# Substitutions in a helical minibinder against methionine sulfoxide reductase MsrA

Target, peptide methionine sulfoxide reductase MsrA: MKLDYVIVAGGCFWGLEDLLRSLDGVTSTKVGYSGGDFDDPTYADIITGKTGHAEAVRVEYDQDEISLEEILHYFFKIHDPTTKNRQGNDVGTSYRSAAFYRDDAQKAIIENVIDEVNEIGRFENEVVTTVTLETEFYDAEAYHQNYLQRNPSGYSCHFERD

Starting minibinder, 68 residues: GLEEEIKKVEAEYRKMKEYAEKEGLSEEEVKSARFRFPLYFTLKVEPFFEDKKELEEANKKFIEFMNQ

In silico complex, binder last:
Amino acid sequence: MKLDYVIVAGGCFWGLEDLLRSLDGVTSTKVGYSGGDFDDPTYADIITGKTGHAEAVRVEYDQDEISLEEILHYFFKIHDPTTKNRQGNDVGTSYRSAAFYRDDAQKAIIENVIDEVNEIGRFENEVVTTVTLETEFYDAEAYHQNYLQRNPSGYSCHFERD
Amino acid sequence: GLEEEIKKVEAEYRKMKEYAEKEGLSEEEVKSARFRFPLYFTLKVEPFFEDKKELEEANKKFIEFMNQ
């Protein structure tokens, strides 16, 4: 087992976490807030749009079972990465598409996958996902973790695209 | 308890309204936030209810609060 992680954002983290957790090789997920300049945000702070944080998922995976590239390609299948600061009905900077890198190797992998997604032509418009250096990841409240496992009919705007 | 959780969600909603007015959020941003608050309310208070009809009634009262 050779664990690593990546932090990604793409709309409400409930649906994003649920689908990302389903990948073989993903060992754990955690939903939270990242990318802004506001300490210790609450969910209510986030949905008002005042923090600059994105709703994000920290995806821990076994590199022997799944690659960062495979996770990222799936990530781009399960949300719309072409709508700036929105995902469906969820509007604001907190619902932006984002990927966070720790080093130049990760950055290069993320950027290459974005190029491949644009070349595939899945979407009418180009990917607008922000690719920025990872900062603090604030764990969301416990009741947000694994939300759709506990509430299968709960709100989600995520689905796997062709 | 239940009353305490309701008051916390109400306070967070007032905080959102103050922020929206102060910072001039777009109509779409405000609409998105208003859509999310009933979902957040349900999340916070659901454990205190065994009867779905009572939870639905509490939700309606919260929506009435939002519309004040």

The site on MsrA comprised an aromatic patch (W14, Y43, Y143, Y147, Y155), a stretch running from helix into loop (A44 to K50), and a loop bearing R86, D90 and V91. The binder's first helix lay against the A44 to K50 stretch, while its second reached all three regions. All structures were computed, and every statement about binding rests on a prediction for the interface, not on a measurement.

## L39I

Binder L39, which rested against target W14 and Y155, became isoleucine. Predicted binding was reduced relative to the start. The design could not be placed reliably on the target, leaving no contacts to explain the loss.

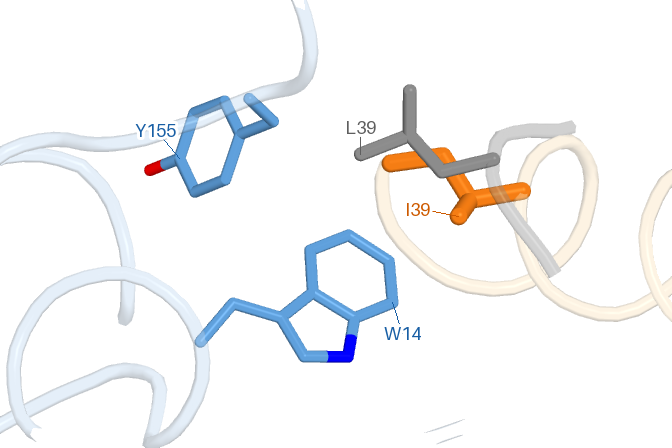
L39I beside target W14 and Y155, with the old side chain gray, the new one orange and target residues blue. Only one of the repeated predictions is pictured each time, with dashes for its possible hydrogen bonds; the text counts only contacts that most of the models share.

## M16F

Phenylalanine replaced binder M16, which touched target T48. Predicted affinity was much higher, and this design became the running best. F16 still met T48, although binder Y19 lost its contacts with target T48 and G49. A rigid ring may cover the threonine better than flexible methionine does.

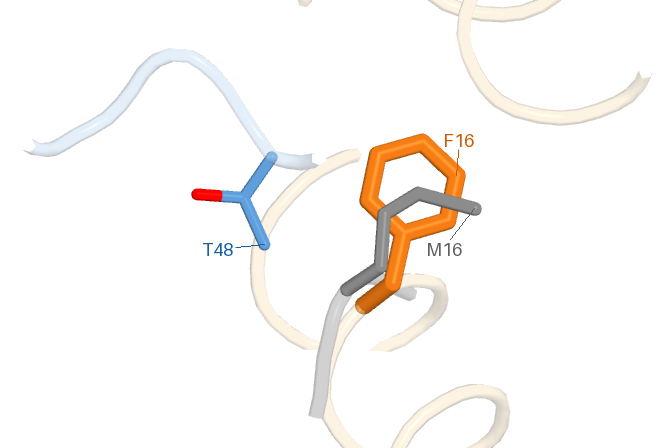
M16F beside target T48.

## E29Q/L43H

Binder E29 only grazed target V91, whereas L43 nestled among target W14, Y143 and Y147. Changing them to glutamine and histidine was predicted to be harmful. Q29 reached target V91 and G92, but H43 kept only Y143, with which binder K44 lost contact. Polar histidine may suit the aromatic patch poorly, though neither substitution was tested alone.

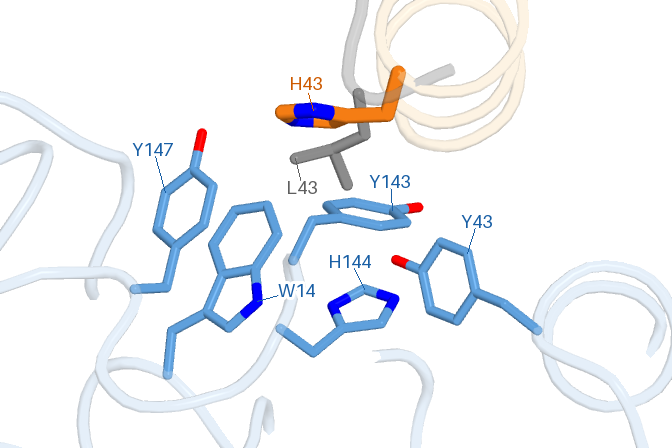
L43H among target W14, Y43, Y143, H144 and Y147.

## R36H/L39I

Histidine replaced binder R36, which formed a salt bridge with target D90 and touched C12, I47 and Y155. Isoleucine replaced binder L39, which lay against target W14. The pair was predicted to bind better and joined F16 in the running best.

H36 hydrogen-bonded to target D90 and touched I47 and Y95, I39 kept W14, and binder L43 gained target Y43. Since L39I alone had been unfavorable in the starting design, compact histidine plausibly drove the gain, but its effect was not isolated.

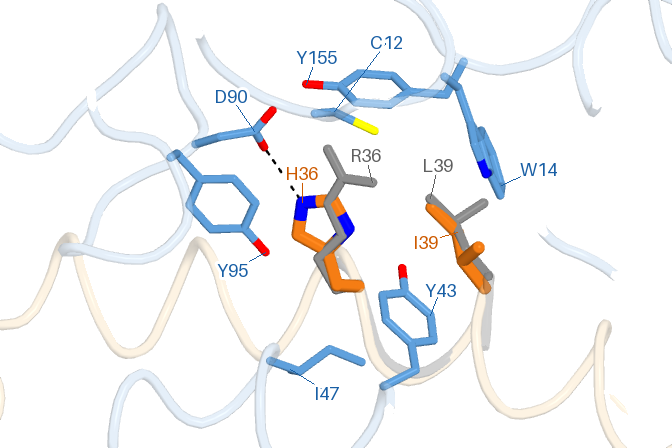
R36H/L39I with target W14, I47, D90, Y95 and Y155.

## Y19I

Binder Y19, in contact with target K50, was changed to isoleucine. Predicted affinity was lower. I19 met target T48 instead, and despite new contacts elsewhere, binder H36 and Y40 both lost target I47, with Y40 also losing A44. Tyrosine's reach may help keep the binder seated.

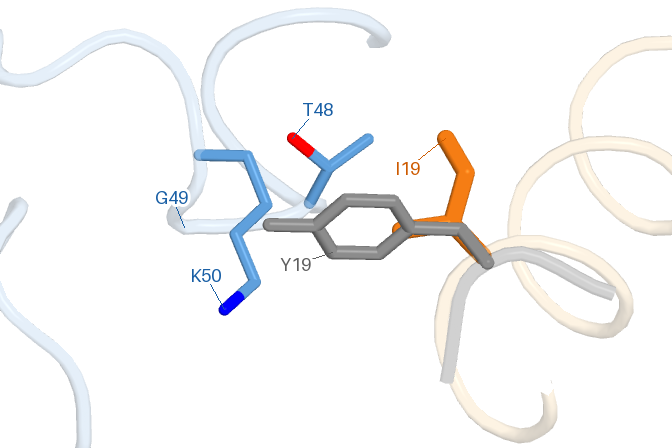
Y19I near target T48, G49 and K50.

## L43T

Threonine took the place of binder L43, which touched target W14, Y43, Y143 and Y147. Predicted binding was greatly reduced. T43 retained only Y143, probably being too short and polar to fill the space between the rings.

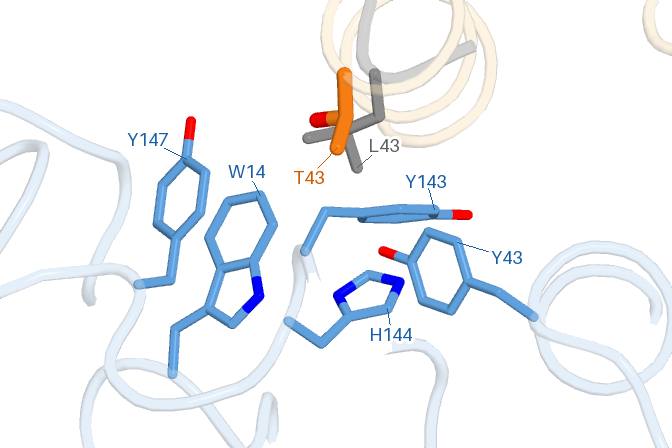
L43T among target W14, Y43, Y143 and Y147.

## F16E/E28K

Binder F16 covered target T48, and binder E28 paired with target R86 while touching V91. Substituting glutamate and lysine, respectively, was predicted to be very harmful. No dependable binding arrangement emerged. Losing the ring and placing a positive charge near R86 could each have contributed.

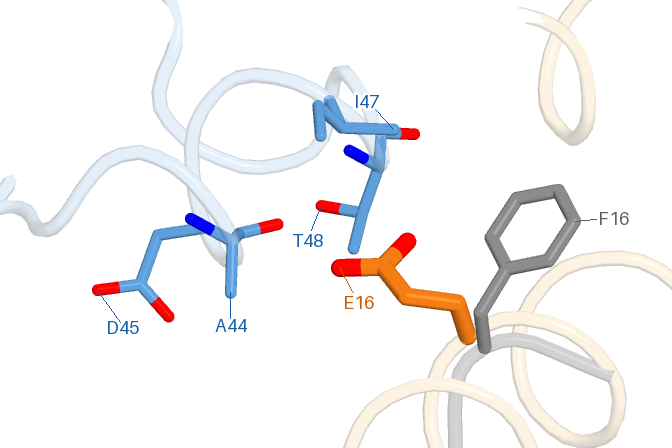
F16E, overlaid on the earlier design's pose, with target A44, D45, I47 and T48.

## L43F

Binder L43, surrounded by target W14, Y43, Y143 and Y147, became phenylalanine. This design was predicted to bind far worse. F43 touched only target E141 and Y143, suggesting that the ring did not fit where leucine had and that hydrophobicity alone was insufficient.

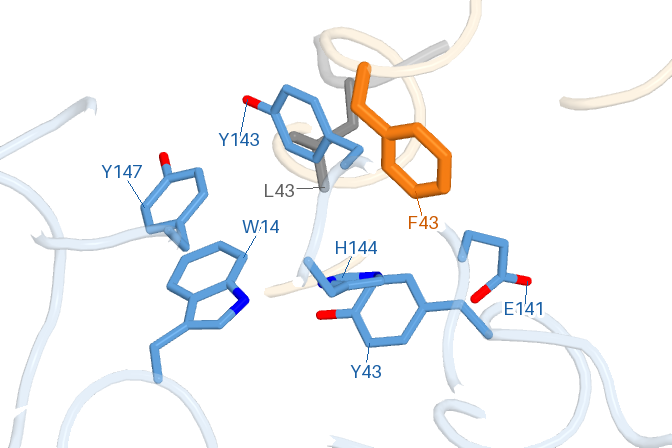
L43F with target W14, Y43, E141, Y143 and Y147.

## H36Q

Glutamine replaced binder H36, which hydrogen-bonded to target D90 and lay against I47 and Y95. Predicted affinity was much lower. Q36 preserved the hydrogen bond and the I47 contact but lost Y95, so the packing of the histidine ring probably mattered alongside its polarity.

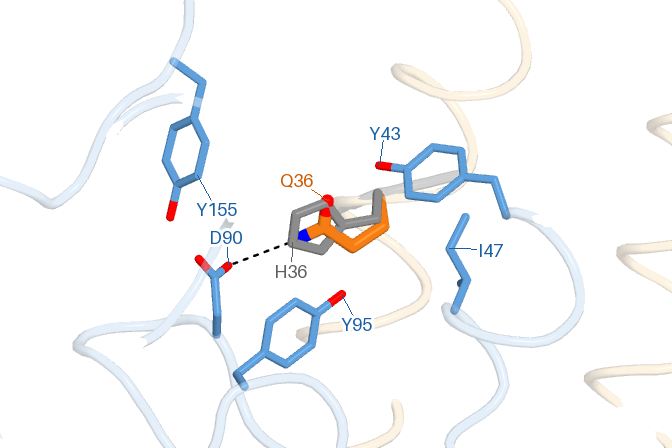
H36Q with target I47, D90 and Y95.

## Y19T/E29M

Binder Y19, against target K50, became threonine, and binder E29, at the fringe of target V91, became methionine. Together they sharply reduced predicted binding. M29 reached target V91 and G92, and T19 met T48, but binder Y40 lost target A44 and I47, and binder L43 lost target Y43. The resemblance to Y19I points toward the missing tyrosine without clearing methionine.

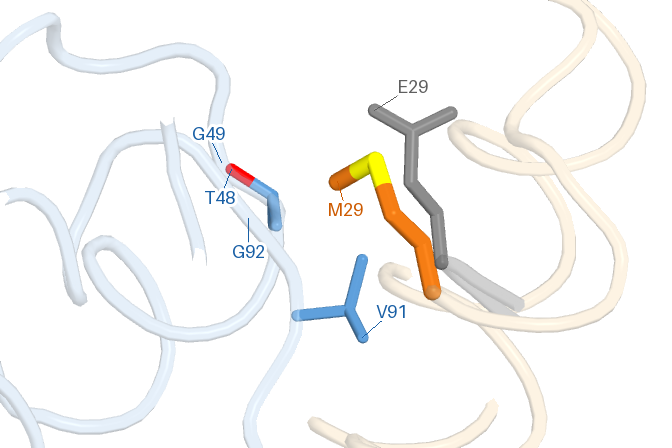
E29M with target T48, G49, V91 and G92.

## A33V/H36V

Valines replaced binder A33, which brushed target I47, and binder H36, which engaged target I47, D90 and Y95. The combination was predicted to be severely harmful, and the binder's placement became uncertain. Valine's side chain cannot hydrogen-bond to D90, and two β-branched residues may also have weakened the helix.

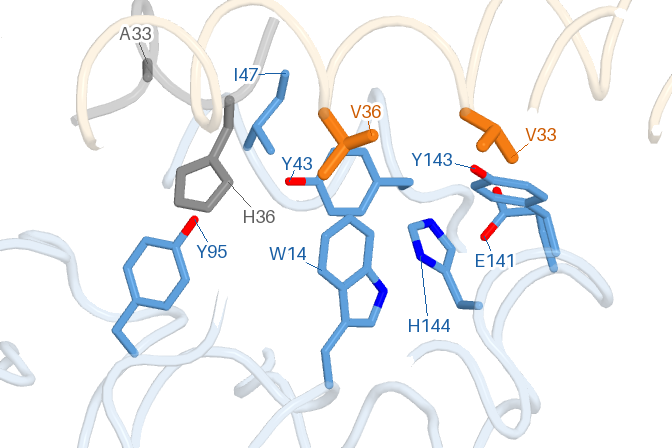
A33V/H36V with target residues including W14, Y43, I47 and Y95.

## E56K/N59Q

Binder E56 and N59, third-helix residues with no lasting target contact, became lysine and glutamine. Predicted binding was essentially unchanged, and the running best was retained. Neither new residue engaged the target, which likely explains the indifference.

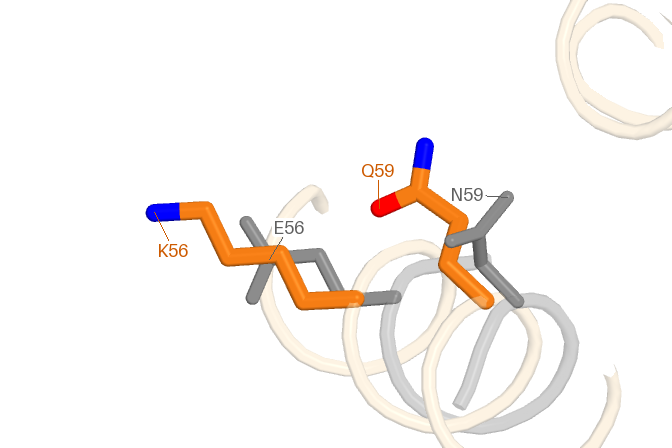
E56K/N59Q, with no target residue near enough to draw.

## P38A

Alanine replaced binder P38, which sat in the second helix without consistently touching the target. The substitution was predicted to be helpful and was carried forward. A38 made no stable contact either, and binder L43 lost target Y43, so contacts did not explain the gain. Removing proline, which lacks a backbone amide hydrogen, may have steadied this helix.

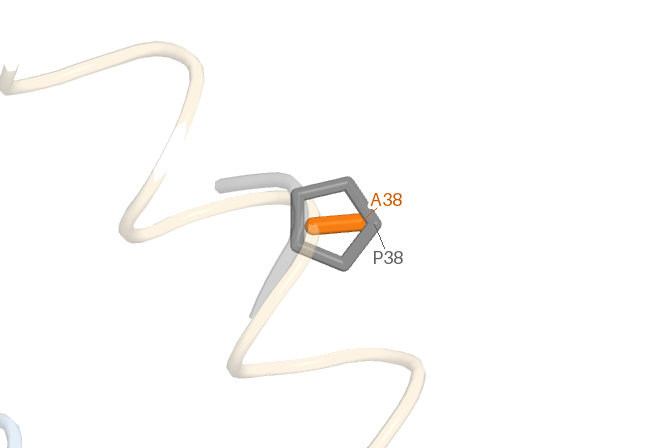
P38A, with no target residue within drawing range.

## F35N/H36R

Binder F35, against target Y155, became asparagine, while binder H36, beside target I47, D90 and Y95, reverted to arginine. The design was predicted to bind worse. N35 had no persistent contact, and R36 recovered its starting contacts, including the D90 salt bridge, but lacked Y95. The loss of either binder ring could have been responsible.

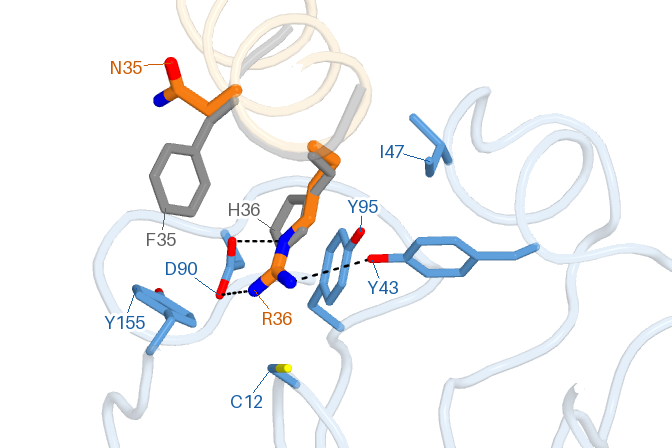
F35N/H36R with target C12, Y43, I47, D90, Y95 and Y155.

## L43V

Binder L43, now touching target W14, Y143 and Y147, was shortened to valine. Predicted affinity was lower. V43 kept the same partners, so the cause may have been looser packing or valine's weaker preference for helices.

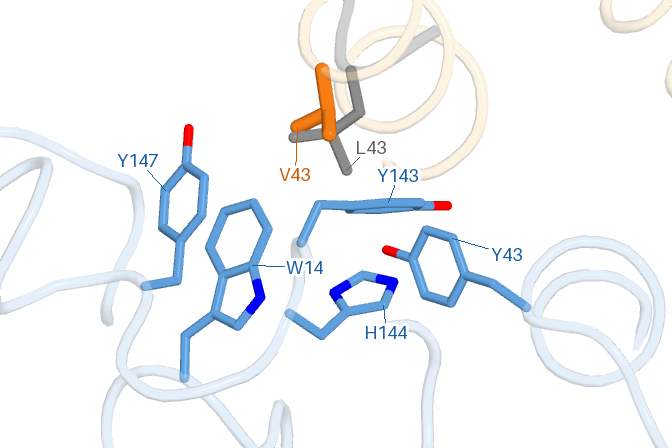
L43V among target W14, Y143 and Y147.

## S32V

Valine replaced binder S32, which lay against target D90 and V91 and hydrogen-bonded to the V91 backbone. Predicted binding was strongly reduced, and no reliable complex was obtained. Bulkier and lacking a hydroxyl, valine may have crowded the loop while forfeiting that bond.

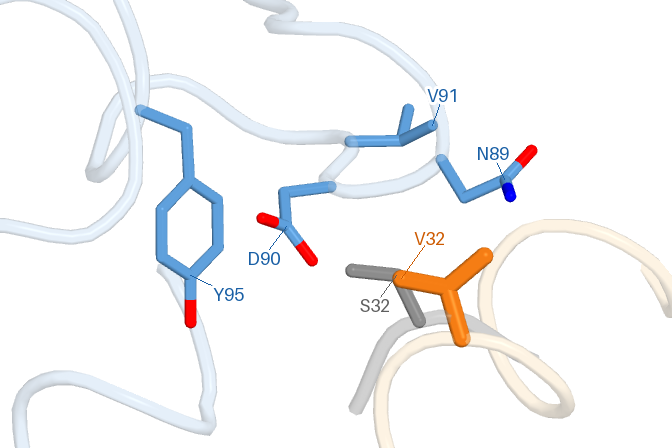
S32V, overlaid on the earlier design's pose, with target N89, D90, V91 and Y95.

## M16F/R36H/P38A/L39I

The best design overall carried these four substitutions and was predicted to bind far better than the start.

Final sequence: GLEEEIKKVEAEYRKFKEYAEKEGLSEEEVKSARFHFAIYFTLKVEPFFEDKKELEEANKKFIEFMNQ

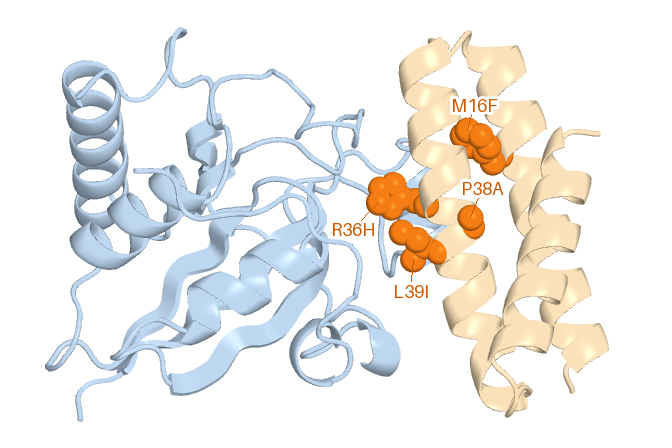
The final complex, with the target pale blue, the binder pale orange and side chains differing from the start as orange spheres.

## What MsrA wants from a binder

On the binder's first helix, the predictions favored aromatic residues: F16 against target T48 and Y19 against target K50. On the second, they favored small, hydrogen-bonding S32 at the target's V91 backbone, H36 between target I47, D90 and Y95, and L43 in the aromatic patch. I39, against target W14 and Y155, was favored only in combination with H36, and alanine was preferred to proline at binder position 38.

The modelled interface also retained binder E28 paired with target R86 and binder F35 against target Y155, neither of which was varied alone. Binder E12, F37 and Y40 together covered target Y43, A44 and I47 but went untested.

The predictions argued against β-branched replacements at binder positions 19, 32 and 43, polar or aromatic residues at 43, and glutamine at 36. Overall, they favored side chains of closely matched shape on a regular helix, since keeping a hydrogen bond or hydrophobic character was not enough on its own.